# Fitting a minibinder to a YCII-related protein

The binder covers a surface formed by two target helices and neighbouring loop and strand residues, where hydrophobic side chains and small alanines lie among polar and charged groups. The target is a YCII-related domain-containing protein from Actinomycetes, and the binder is a helical protein of 92 residues. All structures and binding outcomes here come from computation, and none has been measured.

Target sequence: MAYFAVRYTYSDDTAELDRVRPSHREFLASLTAGPLVASGPFVGAARPSALLLLRAGSGDEVTSALDADPFWAAGLIGERLVEEWNPIIGVFADN

Starting binder: SNLSKKEQEEILEEITKKYPDNVRKFGKFRKNALEAAKEKSAETAIRAFDAMSKMFPNFLREEGLSEKALEVLIKALEKSKEKLIKAIEKLK

Each trial edits the current lead, meaning the best binder so far, beginning with the starting design.

## 1. Ala48Ile

What does Ala48Ile do in the binder's third helix?

Predicted affinity decreases sharply. Ala48 only grazes target Ser64, Ala65 and Ala68, and with isoleucine the model finds no reliable binding arrangement. A light contact need not mean spare room: the helices may sit too close for a branched side chain.

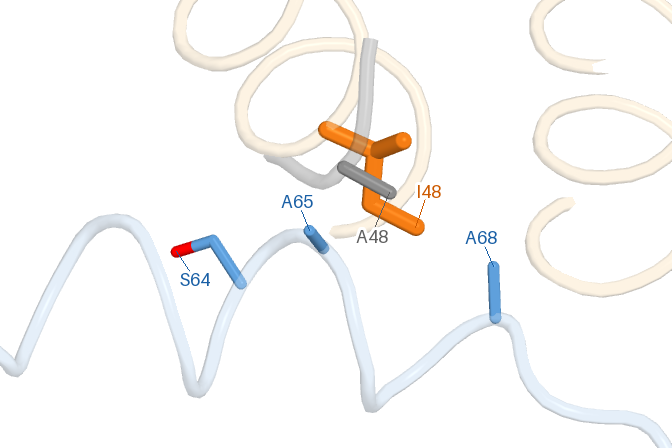
Ala48Ile beside target Ser64, Ala65 and Ala68, with the old side chain gray, the new one orange and target residues blue. The close-ups each come from a single predicted structure, whose polar contacts are dashed; a bond that most other predictions lack is treated as absent in the text.

## 2. Met52Ile

How does the third helix respond to Met52Ile, an exchange of hydrophobic residues?

The modelled interaction gets much weaker. Met52 rests against target Leu31 and Pro35, while the variant cannot be placed with confidence. Methionine's flexible length probably reaches a space that the shorter, branched isoleucine fits poorly.

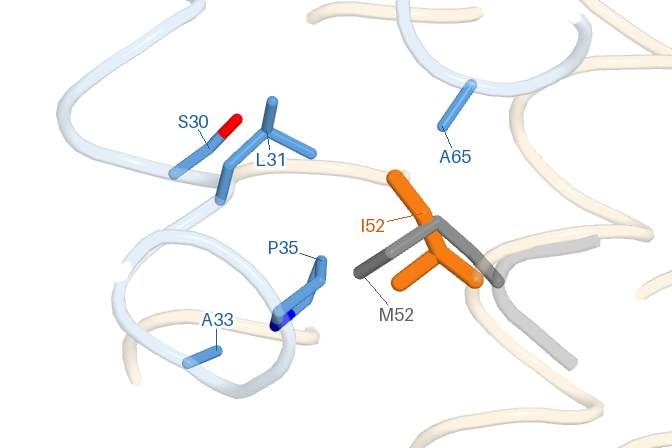
Met52Ile with target Ser30, Leu31, Ala33, Pro35 and Ala65.

## 3. Leu84Phe

What follows from Leu84Phe in the fourth helix?

The binder is far less likely to bind, by the model. Leu84 has no lasting target contact, and the variant has no dependable docking, so contacts do not explain the loss. The ring might disturb the binder's own packing.

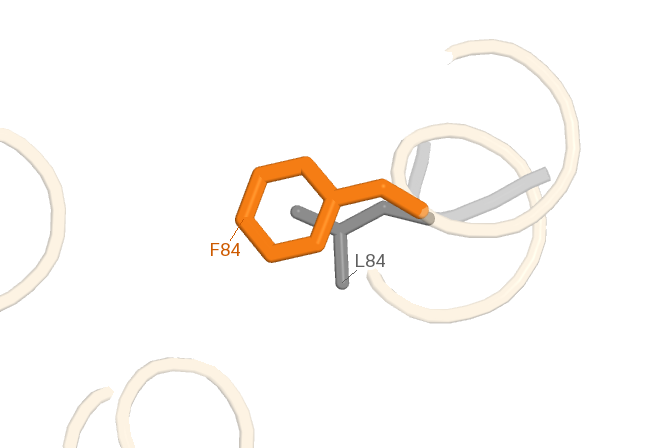
Leu84Phe laid onto the earlier design's pose, with no target residue close enough to draw.

## 4. Ala33Trp

What happens when Ala33Trp adds a large ring to the second helix?

The edit is predicted to be severely damaging. Binder Ala33 brushes target Ala68, and tryptophan leaves the complex uncertain. There is probably too little room for its bulk.

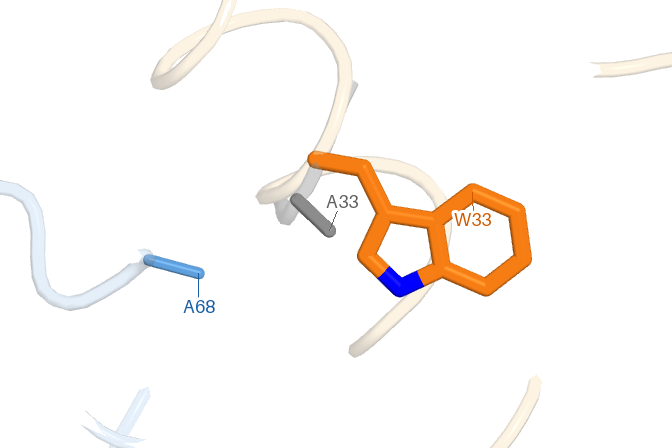
Ala33Trp beside target Ala68.

## 5. Phe56Leu/Phe59Trp

How does Phe56Leu/Phe59Trp fare in the third helix?

Predicted affinity is much lower. Binder Phe56 lightly touches target Ala33, while binder Phe59 lies against target Met1, Gly34, Pro35 and Arg55. Shrinking one side chain and enlarging the other yields no convincing complex. Either edit, or both, could be responsible.

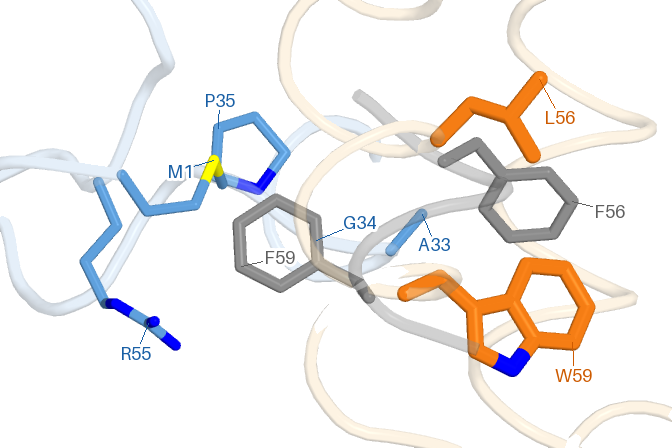
Phe56Leu/Phe59Trp overlaid on the earlier pose, with target Met1, Ala33, Gly34, Pro35 and Arg55.

## 6. Asn22Asp

What is the effect of Asn22Asp in the second helix?

The modelled interaction gets far weaker. Asn22 hydrogen-bonds to the backbone of target Ala33, whereas the variant has no well-defined placement. Aspartate is similar in size but negatively charged and unable to donate a side-chain hydrogen bond, which suggests that a donor matters here.

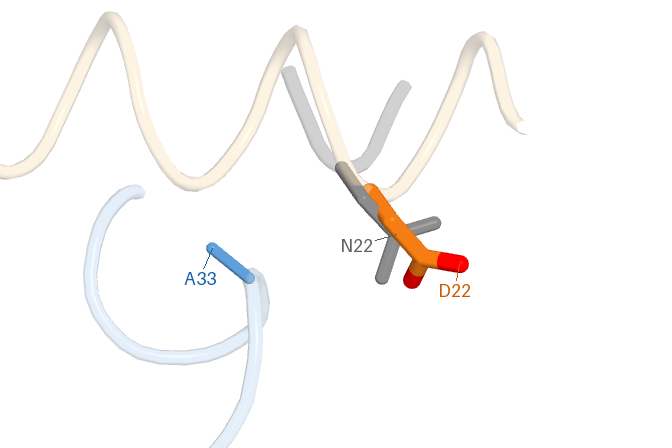
Asn22Asp overlaid on the earlier pose, beside target Ala33.

## 7. Ala36Phe

What does Ala36Phe do further along the second helix?

Predicted affinity decreases steeply. Binder Ala36 sits against target Ala68, and the model cannot reliably dock the phenylalanine variant. Two facing alanines let helices approach closely, and a ring may force them apart.

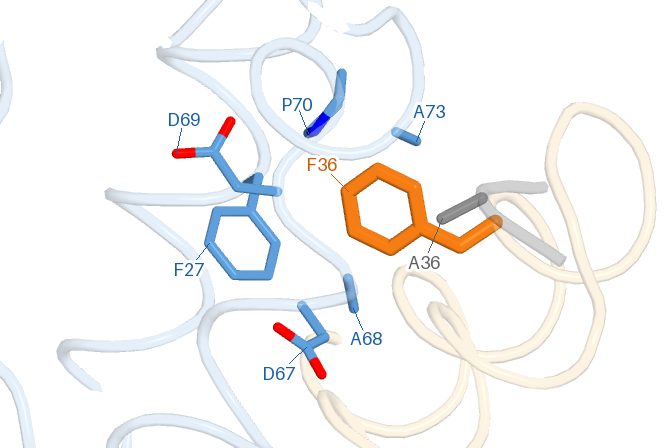
Ala36Phe overlaid on the earlier pose, with target Phe27, Asp67, Ala68, Asp69, Pro70 and Ala73.

## 8. Ala48Leu

How does Ala48Leu compare with the current lead?

By the model, it is much less likely to bind. Alanine's light contacts with target Ser64, Ala65 and Ala68 again give way to an uncertain complex. Leucine branches further from the backbone than isoleucine does, so size is the likelier shared problem.

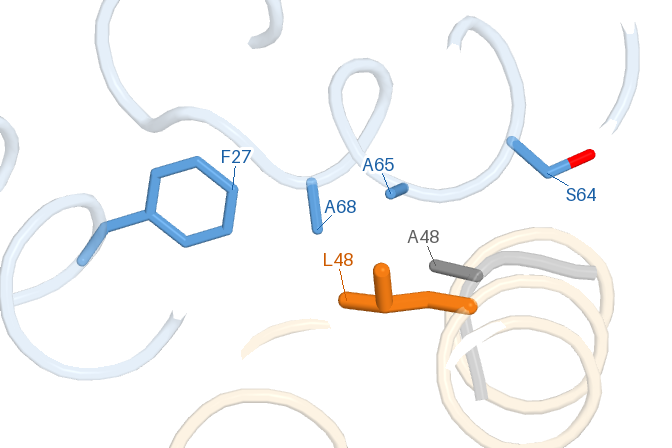
Ala48Leu with target Phe27, Ser64, Ala65 and Ala68.

## 9. Asn32Trp/Ala51Lys

What happens when Asn32Trp/Ala51Lys alters the second and third helices together?

The pair is predicted to be highly damaging. In the current lead, Asn32 meets target Phe27 and Ala51 meets target Glu61. A ring near phenylalanine and a positive charge near glutamate look complementary, yet no trustworthy arrangement emerges. Crowding is possible, but neither edit can be singled out.

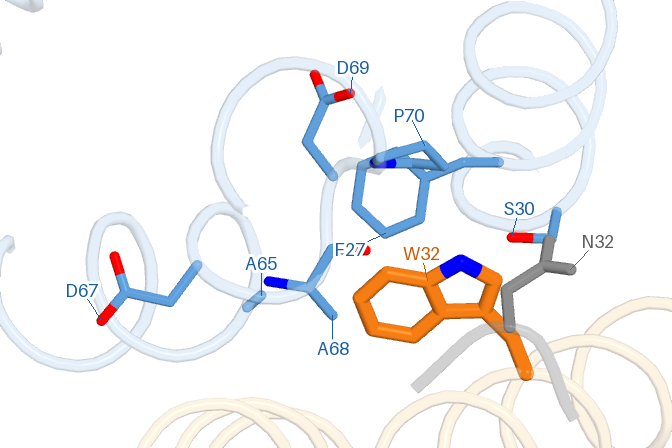
Asn32Trp overlaid on the earlier pose, with target residues including Phe27, Ser30, Ala68 and Pro70.

## 10. Lys25Asn

What follows from Lys25Asn in the second helix?

Predicted affinity increases, and this variant becomes the current lead. Lys25 lies against target Ser30, Thr32 and Ala33 and hydrogen-bonds to Thr32. Asparagine keeps a bond to Thr32 and the packing with Ser30 and Ala33, so a compact, neutral group may serve this spot better.

Elsewhere, binder Asn22 gains packing with target Ala33, and binder Lys54 with target Glu61, while binder Phe59 loses target Met1, Pro35 and Arg55. The benefit may therefore not be purely local.

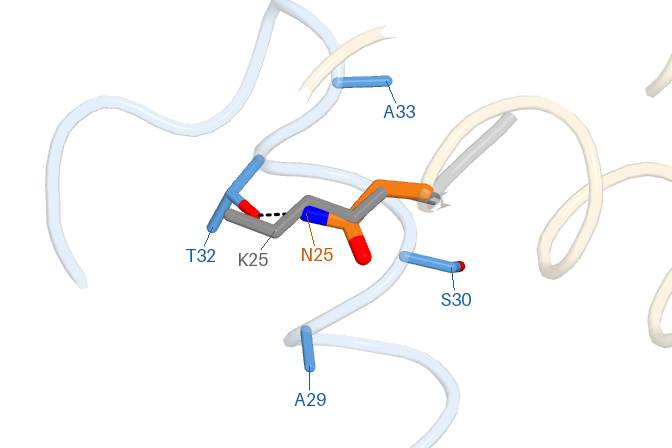
Lys25Asn with target Ala29, Ser30, Thr32 and Ala33.

## 11. Ala45Gly/Ser80Ala

How does Ala45Gly/Ser80Ala, in the third and fourth helices, affect the design?

The modelled interaction gets stronger, and both edits are carried forward. Neither position steadily touches the target before or after, so the effect is presumably indirect and cannot be assigned to one edit. Binder Lys28 now meets target Ser30, and binder Phe59 regains target Met1 and Pro35. The packing just gained by binder Asn22 and Lys54 disappears.

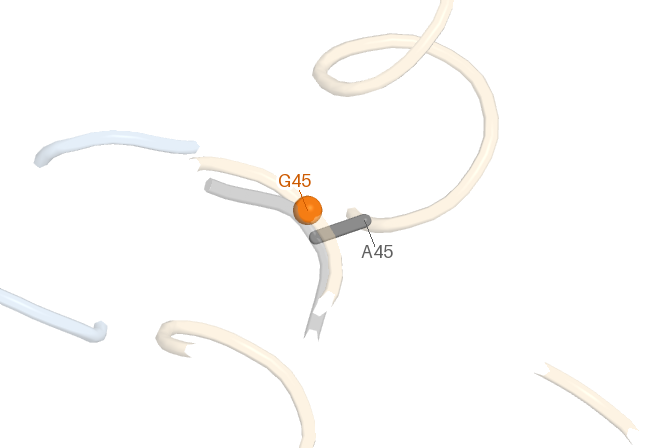
Ala45Gly, with no target residue close enough to draw.

## 12. Asn32Phe

What does Asn32Phe do in the second helix?

It is predicted to be advantageous and joins the current lead. By this stage, Asn32 touches target Phe27 and hydrogen-bonds to target Ser30. Phenylalanine gives up that bond but spreads across target Glu26, Phe27, Ser30 and Pro70, and the broader packing probably outweighs the loss. In trial 9, tryptophan may have been too large, or Ala51Lys may have done the harm.

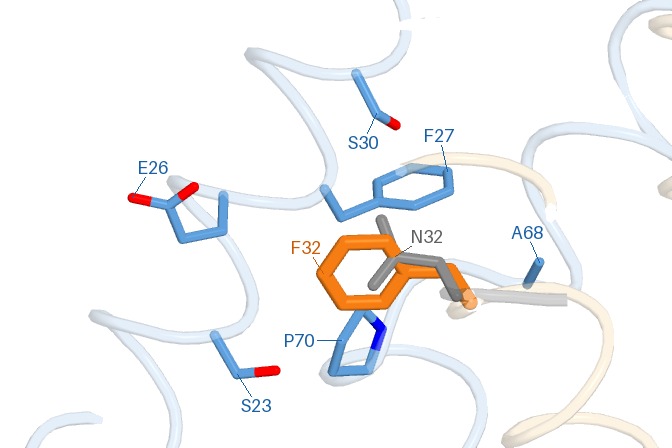
Asn32Phe with target Ser23, Glu26, Phe27, Ser30, Ala68 and Pro70.

## 13. Asn58Met

What is the effect of Asn58Met in the third helix?

Predicted affinity is about the same, so the edit is not kept. Both side chains rest against target Met1, and the more hydrophobic one finds no additional partner.

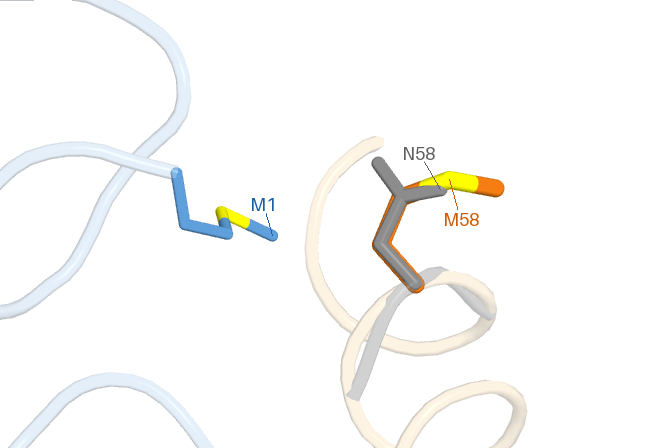
Asn58Met beside target Met1.

## 14. Arg61Lys

How does Arg61Lys fare in the same helix?

It is predicted to be tolerated, with no clear gain, and the current lead stays. Both residues are positively charged, and neither holds a target contact. Binder Met52 picks up a contact with target Ala33, to no evident benefit.

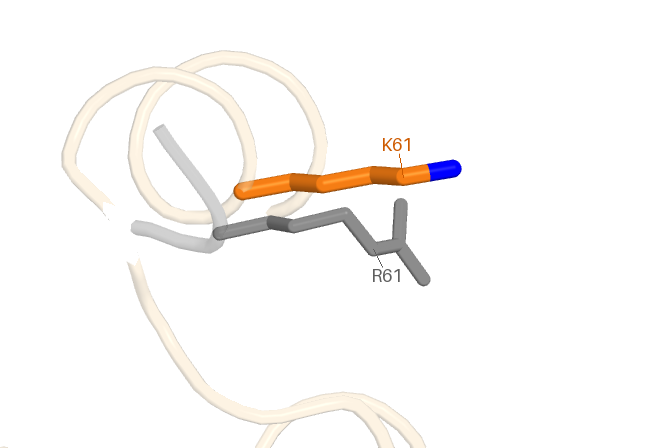
Arg61Lys, with no target residue near enough to show.

## 15. Asn25Arg/Phe32Tyr

What happens when Asn25Arg/Phe32Tyr revisits two second-helix positions?

Predicted affinity is lower, and neither edit is kept. Arg25 retains asparagine's contacts and adds packing with target Thr32, much like the original lysine. Tyr32 keeps target Glu26, Phe27 and Pro70 and gains a hydrogen bond to Glu26, but loses Ser30. The long positive side chain, the added hydroxyl or both may carry a cost. An extra hydrogen bond does not guarantee improvement.

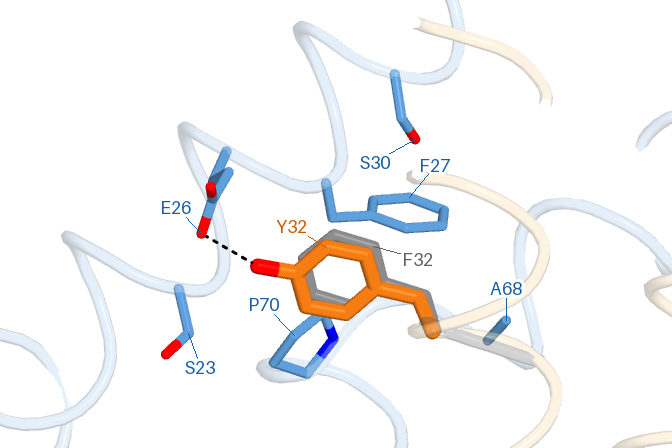
Phe32Tyr with target Ser23, Glu26, Phe27, Ser30, Ala68 and Pro70.

## 16. Phe29His

What follows from Phe29His in the second helix?

The modelled interaction gets much weaker, and the current lead stays. Phe29 nestles against target Phe27, Leu31 and Ala65. Histidine keeps only Phe27 of these and hydrogen-bonds to target Ser30, while binder Lys31 gains a salt bridge to target Glu26. These polar gains apparently cannot replace the hydrophobic packing.

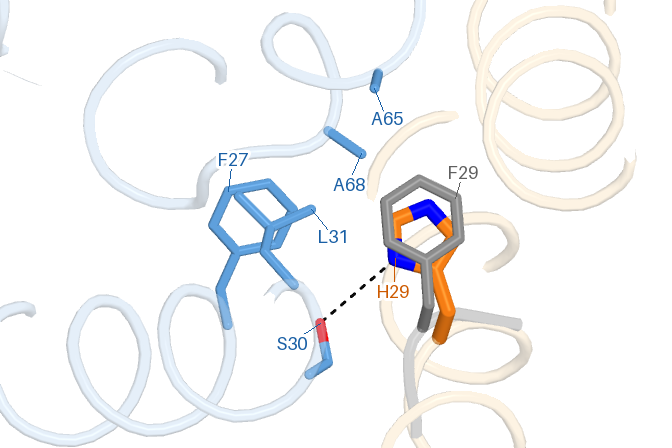
Phe29His with target Phe27, Ser30, Leu31, Ala65 and Ala68.

## The resulting design

The best design comes from trial 12 and carries Lys25Asn/Asn32Phe/Ala45Gly/Ser80Ala. Its predicted affinity is far higher than that of the start, and its interface is modelled with confidence.

Final binder: SNLSKKEQEEILEEITKKYPDNVRNFGKFRKFALEAAKEKSAETGIRAFDAMSKMFPNFLREEGLSEKALEVLIKALEKAKEKLIKAIEKLK

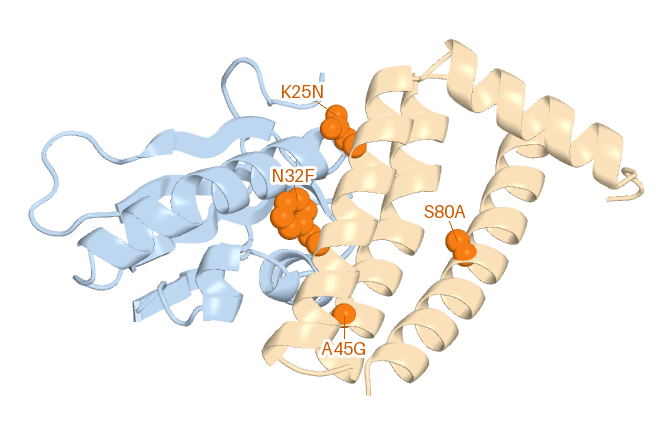
The final complex, with the target pale blue, the binder pale orange and side chains that differ from the start as orange spheres.

## What this target wants from a binder

The predictions favor a hydrophobic centre built from the binder's second and third helices. Binder Phe29 covers target Phe27, Leu31 and Ala65, binder Phe32 extends the packing to target Pro70, and the flexible binder Met52 meets target Leu31 and Pro35. Binder Met55, Phe56 and Phe59 cover the region around target Ala33 and Pro35, though none was tested alone.

Around this centre, the predictions favor neutral amides at binder positions 22 and 25, hydrogen-bonding to the target's Ala33 backbone and Thr32. Binder Glu62 forms a salt bridge with target Arg55, whose contribution is untested. Near target Ala68, alanine is preferred at binder positions 33, 36 and 48 over every larger residue tried.

By the model, the changes to avoid in the binder are bulk at those alanines, isoleucine at 52, aspartate at 22, a polar ring at 29 and phenylalanine at 84, away from the interface.